The target is an S4 domain protein from Moorella: MPHPAGKDQYRTGKQPARCLKGLIMPSKNVPITTPSIRLDQFLKWAGIAATGGQAKAMIAGGLVRVNGQTEKRRSHPIGPGDEVEVKGDSYKLTAAPVD

The starting antibody Fv is: VH: QVQLVQSGAEVKKPGASVKVSCKASGYNFEYHPISWVRQAPGQGIEWMGWILPSLERPNYAQKVQGRVTMTTDRSTSTAYMDLRSLRSDDTAVYYCARSIFILLDGGGFSHSMDVWGQGTTVTVSS VL: DVVMTQSPLSLPVTLGQPASISCRSSQSLLSSDGYSYLNWFQQRPGQSPRRLIYKVSNRVSGVPDRFSGSGSGTDFTLKISRVEAEDVGFYYCMQSTGDSVTFGGGTKVEIK

Numbering runs sequentially along each chain, not by an antibody scheme. Binder residues are marked VH or VL, and unmarked residues belong to the target. All structures and binding changes here are computer predictions, not lab measurements.

The site combines a helix carrying K44, W45 and A46 with the strand and loop from K28 to I37 and the tail ending at D99. At the start, VH P33, W50, L52, F101 and F109 gather around W45, while VH Y31 rests on P31, A96 and P97. Salt bridges join VH R98 to D99 and VL D99 to K44. Each variant is built on, and compared with, the parent sequence, meaning the best design so far.

## Variant 1: VH 57

Changing R to D at VH position 57 ranks lower. The arginine lies against G47 and near the like-charged K28, so an acid looks reasonable, but the model no longer places the antibody with confidence. The long side chain may matter more than the repulsion.

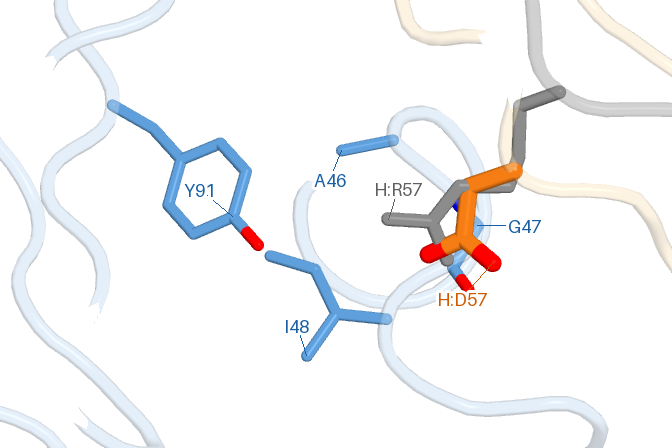
R to D at VH 57 near A46, G47 and Y91, with the old side chain gray, the new one orange and target residues blue. These views use one predicted model apiece and draw its polar contacts as dashes; the text goes by what most predictions agree on, which may be fewer bonds.

## Variant 2: VH 55

With L to W at VH position 55, predicted affinity falls. Leucine fits against V30 and A46, whereas tryptophan gives no reliable pose, perhaps because its ring is too bulky there.

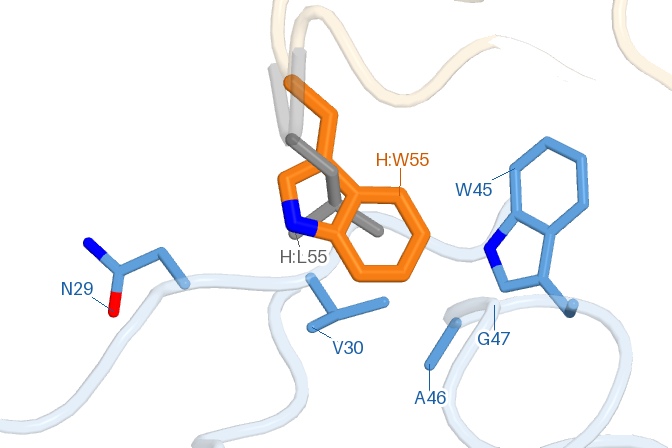
L to W at VH 55, beside V30, W45 and A46.

## Variant 3: VH 31

Y to L at VH position 31 makes predicted binding much stronger. Tyrosine spans P31, A96 and P97, while leucine touches only P97, and the antibody shifts. VH E30 now hydrogen-bonds to N29, VH S54 meets N29, and VH H32 reaches P97. VH R57 leaves K28, although the K44 salt bridge and the VH P33 contact with W45 also go. The smaller side chain probably allows a better overall fit. This becomes the parent sequence.

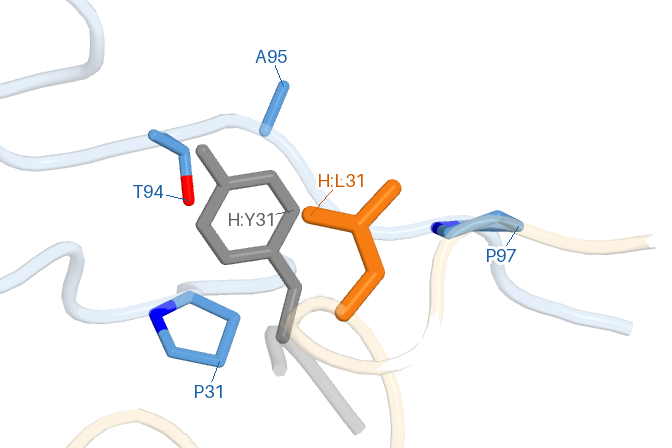
Y to L at VH 31 near P31 and P97, with the old binder overlaid on the new pose.

## Variant 4: VH 111

H to Y at VH position 111 ranks far lower. Neither residue holds a steady target contact. VH D105 gains a backbone hydrogen bond to Q41, but VH W50 and L52 lose W45 and VH F101 loses I32, suggesting an indirect effect through the shape of CDR-H3.

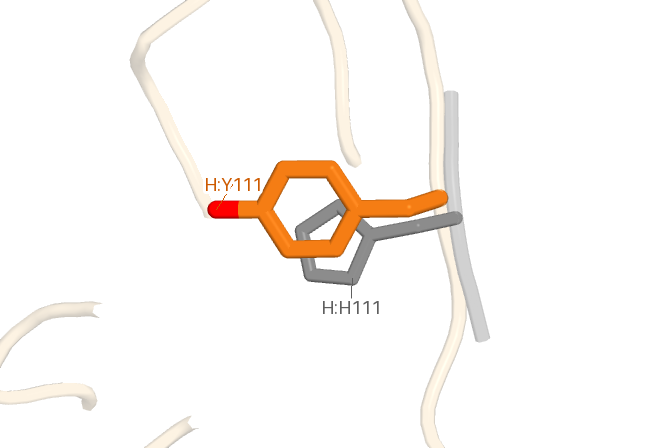
H to Y at VH 111, with no target residue close enough to draw.

## Variant 5: VH 100

I to V at VH position 100 is predicted to be harmless, ranking about level. Isoleucine leans on V98 and the shorter valine only grazes D99, so that packing seems dispensable. The parent sequence stays.

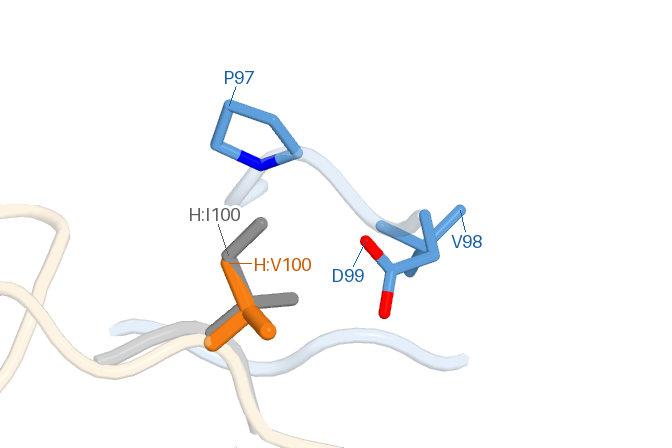
I to V at VH 100, alongside P97, V98 and D99.

## Variant 6: VH 30, 32, 52 and VL 54

Combining E to F at VH position 30, H to W at VH 32, L to M at VH 52 and Y to A at VL 54 gives much lower predicted affinity. The originals supply a hydrogen bond to N29 and packing against P97, P31, W45 and D99. No dependable pose emerges, and no single mutation can be blamed.

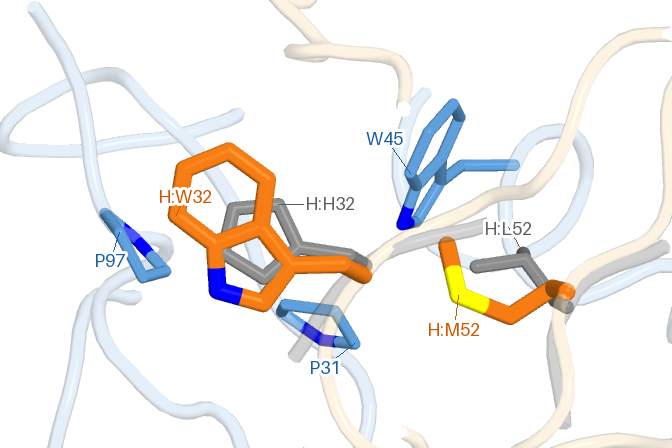
L to M at VH 52 and H to W at VH 32, with P31, W45 and P97.

## Variant 7: VH 32

For H to Y at VH position 32, predicted binding is weaker. Both rings sit on P97, so the contacts do not explain the drop.

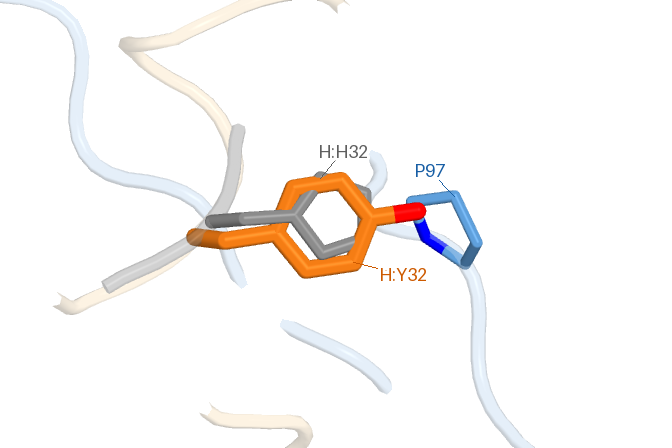
H to Y at VH 32, next to P97.

## Variant 8: VH 32, 33, 100, 109

This variant pairs H to Y at VH position 32 with P to L at 33, I to V at 100 and F to L at 109, and it ranks higher. VH Y32 keeps P97, VH L33 brushes W45, VH V100 moves to D99, and VH L109 retains W45. VH R57 gains a hydrogen bond to the K44 backbone and packing against A46, while VH F101 loses I32.

Alone, the mutation at 32 ranks lower and the one at 100 is neutral, so the gain presumably comes from 33, 109 or the combination. All four carry forward into the new parent sequence.

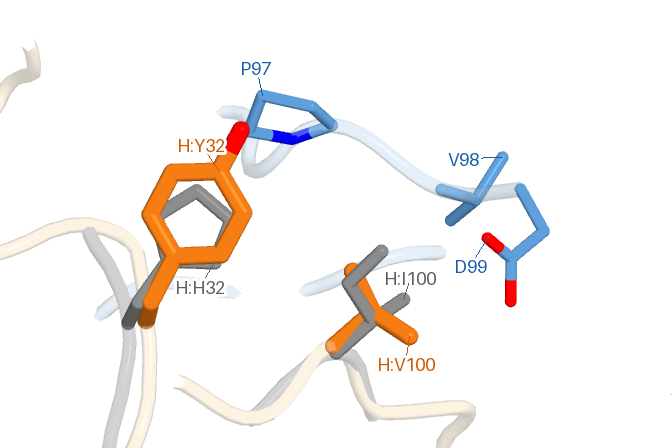
I to V at VH 100 and H to Y at VH 32, with P97, V98 and D99.

## Variant 9: VH 30, 31, 101, 103

E to K at VH position 30, L to D at 31, F to L at 101 and L to S at 103 are together predicted to be very harmful. In the parent sequence, VH F101 covers P31, T33, W45 and A96, and VH L103 covers I32 and W45. The pose becomes uncertain, plausibly because so much hydrophobic surface is removed.

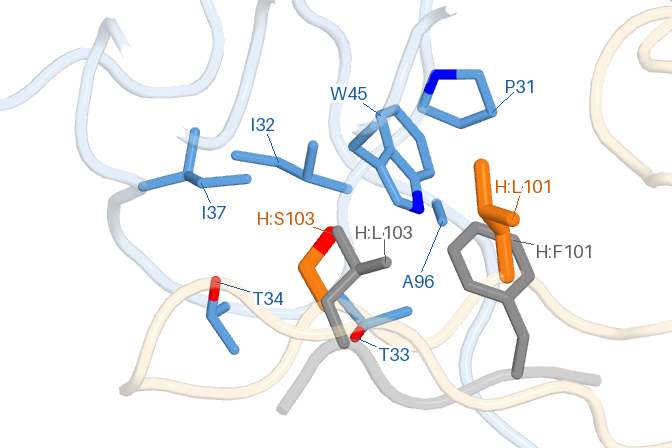
L to S at VH 103 and F to L at VH 101, among P31, I32, T33 and W45.

## Variant 10: VH 54, 55, 104, 107

Predicted affinity falls steeply with S to L at VH position 54, L to I at 55, L to Y at 104 and G to M at 107. No convincing pose remains. Leucine cannot copy the hydrogen bond from VH S54 to the N29 backbone, and methionine adds bulk near Q41, though neither effect is isolated.

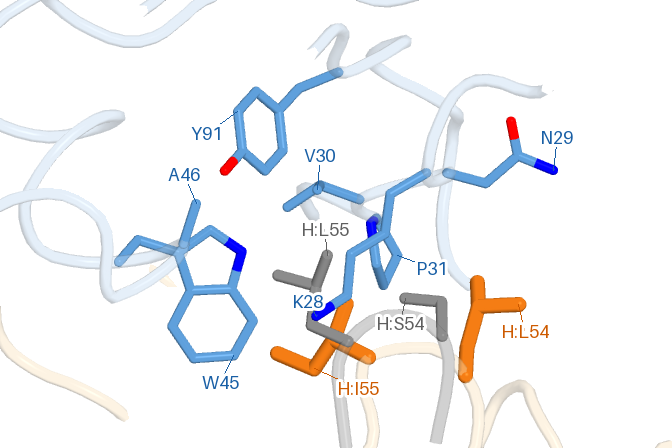
L to I at VH 55 and S to L at VH 54, near K28, N29, V30 and A46.

## Variant 11: VH 102

I to L at VH position 102 leaves predicted affinity essentially unchanged. Packing on V98 gives way to glancing contact with T33 and V98, so the exact shape seems unimportant here. The parent sequence keeps isoleucine.

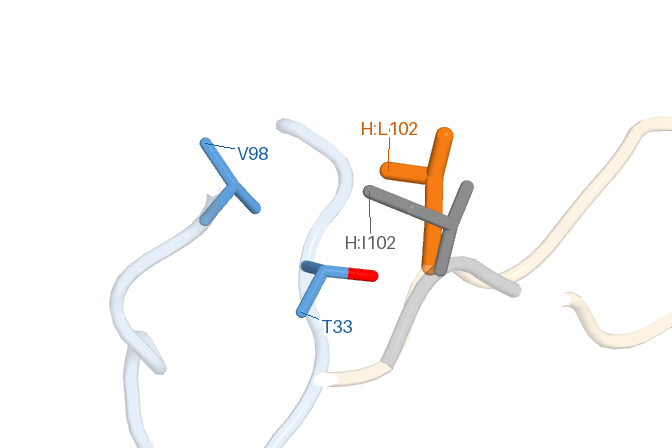
I to L at VH 102, with T33 and V98.

## Variant 12: VH 31, 50, 101, 109

The set of L to V at VH position 31, W to D at 50, F to Y at 101 and L to K at 109 ranks much lower. VH Y101 gains a hydrogen bond to the P31 backbone, but VH D50 abandons W45, VH K109 brings a charge beside that ring, and VH E30 lets go of N29. Making the surroundings of W45 more polar is a likely cost.

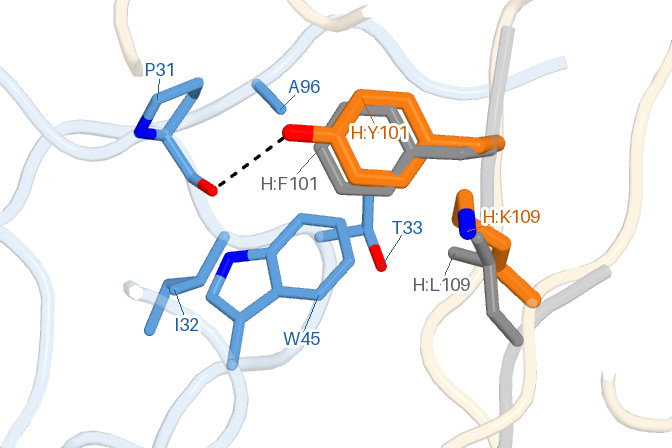
F to Y at VH 101 and L to K at VH 109, around P31, T33 and W45.

## Variant 13: VH 32, 57, 101, 103

With Y to V at VH position 32, R to E at 57, F to T at 101 and L to F at 103, predicted binding is far weaker. The complex cannot be modelled confidently. Glutamate cannot donate the hydrogen bonds that VH R57 makes to the K44 and W45 backbone, and threonine lacks the broad ring of VH F101. Either could contribute.

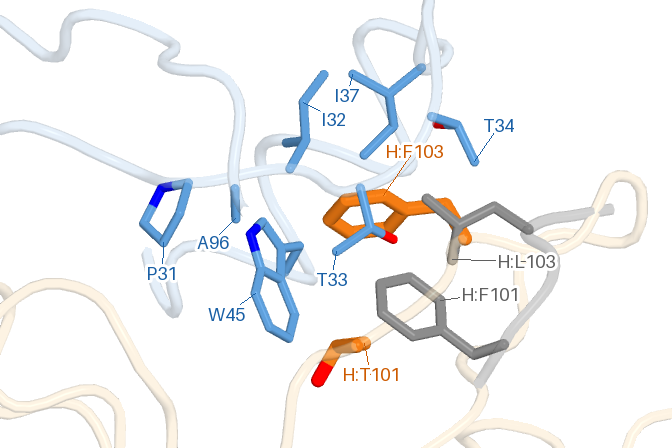
L to F at VH 103 and F to T at VH 101, near I32, T33 and W45.

## Variant 14: VH 113

M to L at VH position 113 is predicted to be very harmful. Neither side chain steadily touches the target, and the only contact change is VH V100 gaining V98. That leaves the drop unexplained, though this residue may support the base of CDR-H3.

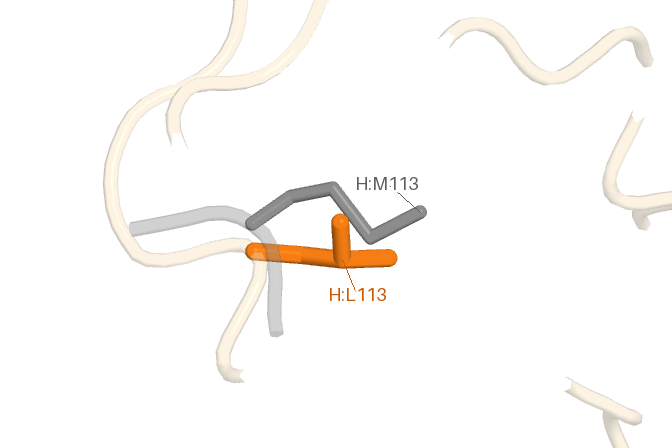
M to L at VH 113, with no target residue within drawing range.

## Variant 15: VH 57

After R to P at VH position 57, predicted affinity is far lower. Proline loses the hydrogen bonds to K44 and W45 and the packing on A46 and G47. VH E30 and S54 also lose their bonds to N29, which suggests the arginine steadies this whole side of the interface.

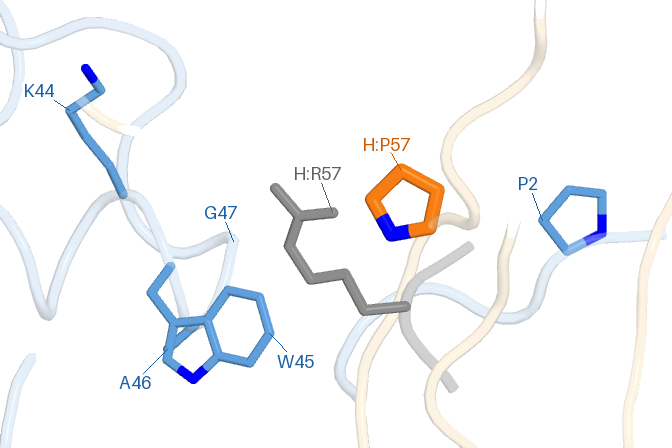
R to P at VH 57, beside K44, W45, A46 and G47.

## Variant 16: VH 32, 52, 54, 106

Y to Q at VH position 32, L to I at 52, S to R at 54 and G to N at 106 jointly rank far lower. The original residues touch P97, P31, W45, N29 and, faintly, Q41. An arginine near K28 could be unfavorable, but without a trustworthy pose the cause stays open.

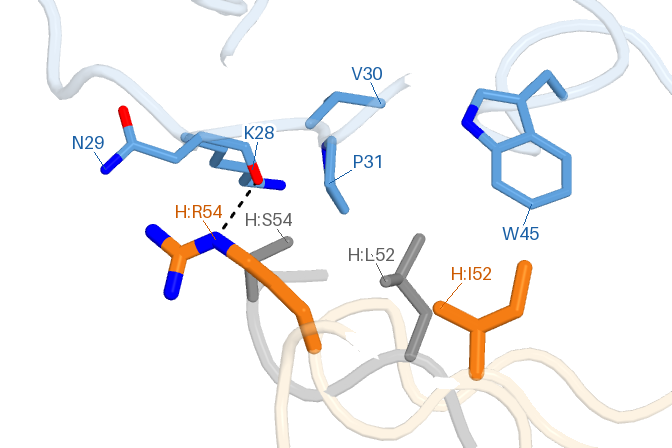
S to R at VH 54 and L to I at VH 52, with K28, N29, P31 and W45.

## Variant 17: VH 33, 54, 102 and VL 54

Predicted binding is much weaker for L to F at VH position 33, S to N at VH 54, I to L at VH 102 and Y to N at VL 54. VH N54 keeps the bond to the N29 backbone and VL N54 gains one to D99. However, VH W50 loses W45 and VH R57 loses its bond to K44, which may outweigh those gains.

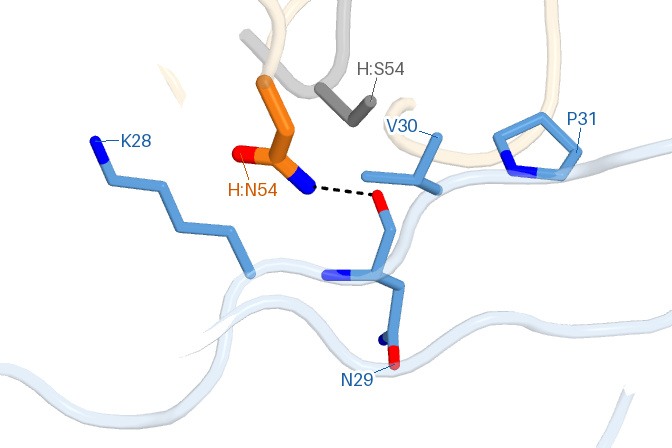
S to N at VH 54, near K28, N29 and V30.

## Variant 18: VH 31, 55, 103 and VL 31

L to K at VH position 31, L to I at VH 55, L to Q at VH 103 and S to D at VL 31 lower predicted affinity sharply. Most contacts persist, VH Q103 adds hydrogen bonds to T33, and VL 31 stays off the target. The contacts explain little, though burying polar groups in place of leucines may be costly.

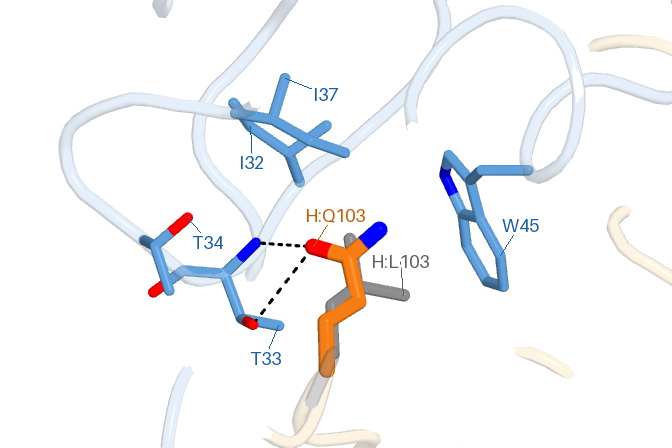
L to Q at VH 103, among I32, T33 and W45.

## What the target wants

The best design is variant 8, which ranks far above the start and has a confidently predicted interface. It carries Y to L at VH position 31, H to Y at 32, P to L at 33, I to V at 100 and F to L at 109.

Its sequence is: VH: QVQLVQSGAEVKKPGASVKVSCKASGYNFELYLISWVRQAPGQGIEWMGWILPSLERPNYAQKVQGRVTMTTDRSTSTAYMDLRSLRSDDTAVYYCARSVFILLDGGGLSHSMDVWGQGTTVTVSS VL: DVVMTQSPLSLPVTLGQPASISCRSSQSLLSSDGYSYLNWFQQRPGQSPRRLIYKVSNRVSGVPDRFSGSGSGTDFTLKISRVEAEDVGFYYCMQSTGDSVTFGGGTKVEIK

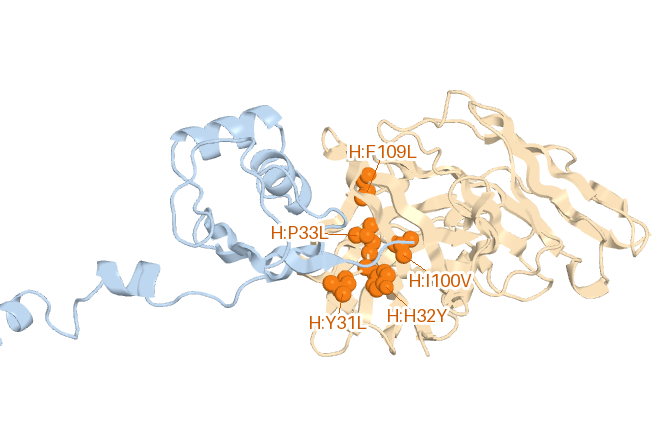
The final complex, with the target pale blue, the binder pale orange and side chains that differ from the start as orange spheres.

The predictions favor a hydrophobic cradle for W45, formed by VH W50, L52, F101, L103 and L109, although most evidence for it comes from combined mutations. They prefer leucine to tyrosine at VH 31, against P97, and to tryptophan at VH 55, against V30 and A46. At VH 57 they favor arginine, which reaches the K44 and W45 backbone. VH E30 and S54 provide polar partners for N29, while VL R51 forms a salt bridge with D99 and VL Y54 packs against it. VH 100 and 102 each tolerate the similar aliphatic residue tried.

The models argue against charges around W45, an acid or proline at VH 57, and trading hydrophobic packing for extra hydrogen bonds. They also favor keeping VH H111 and M113, where mutations sharply lower predicted affinity even though neither residue steadily contacts the target.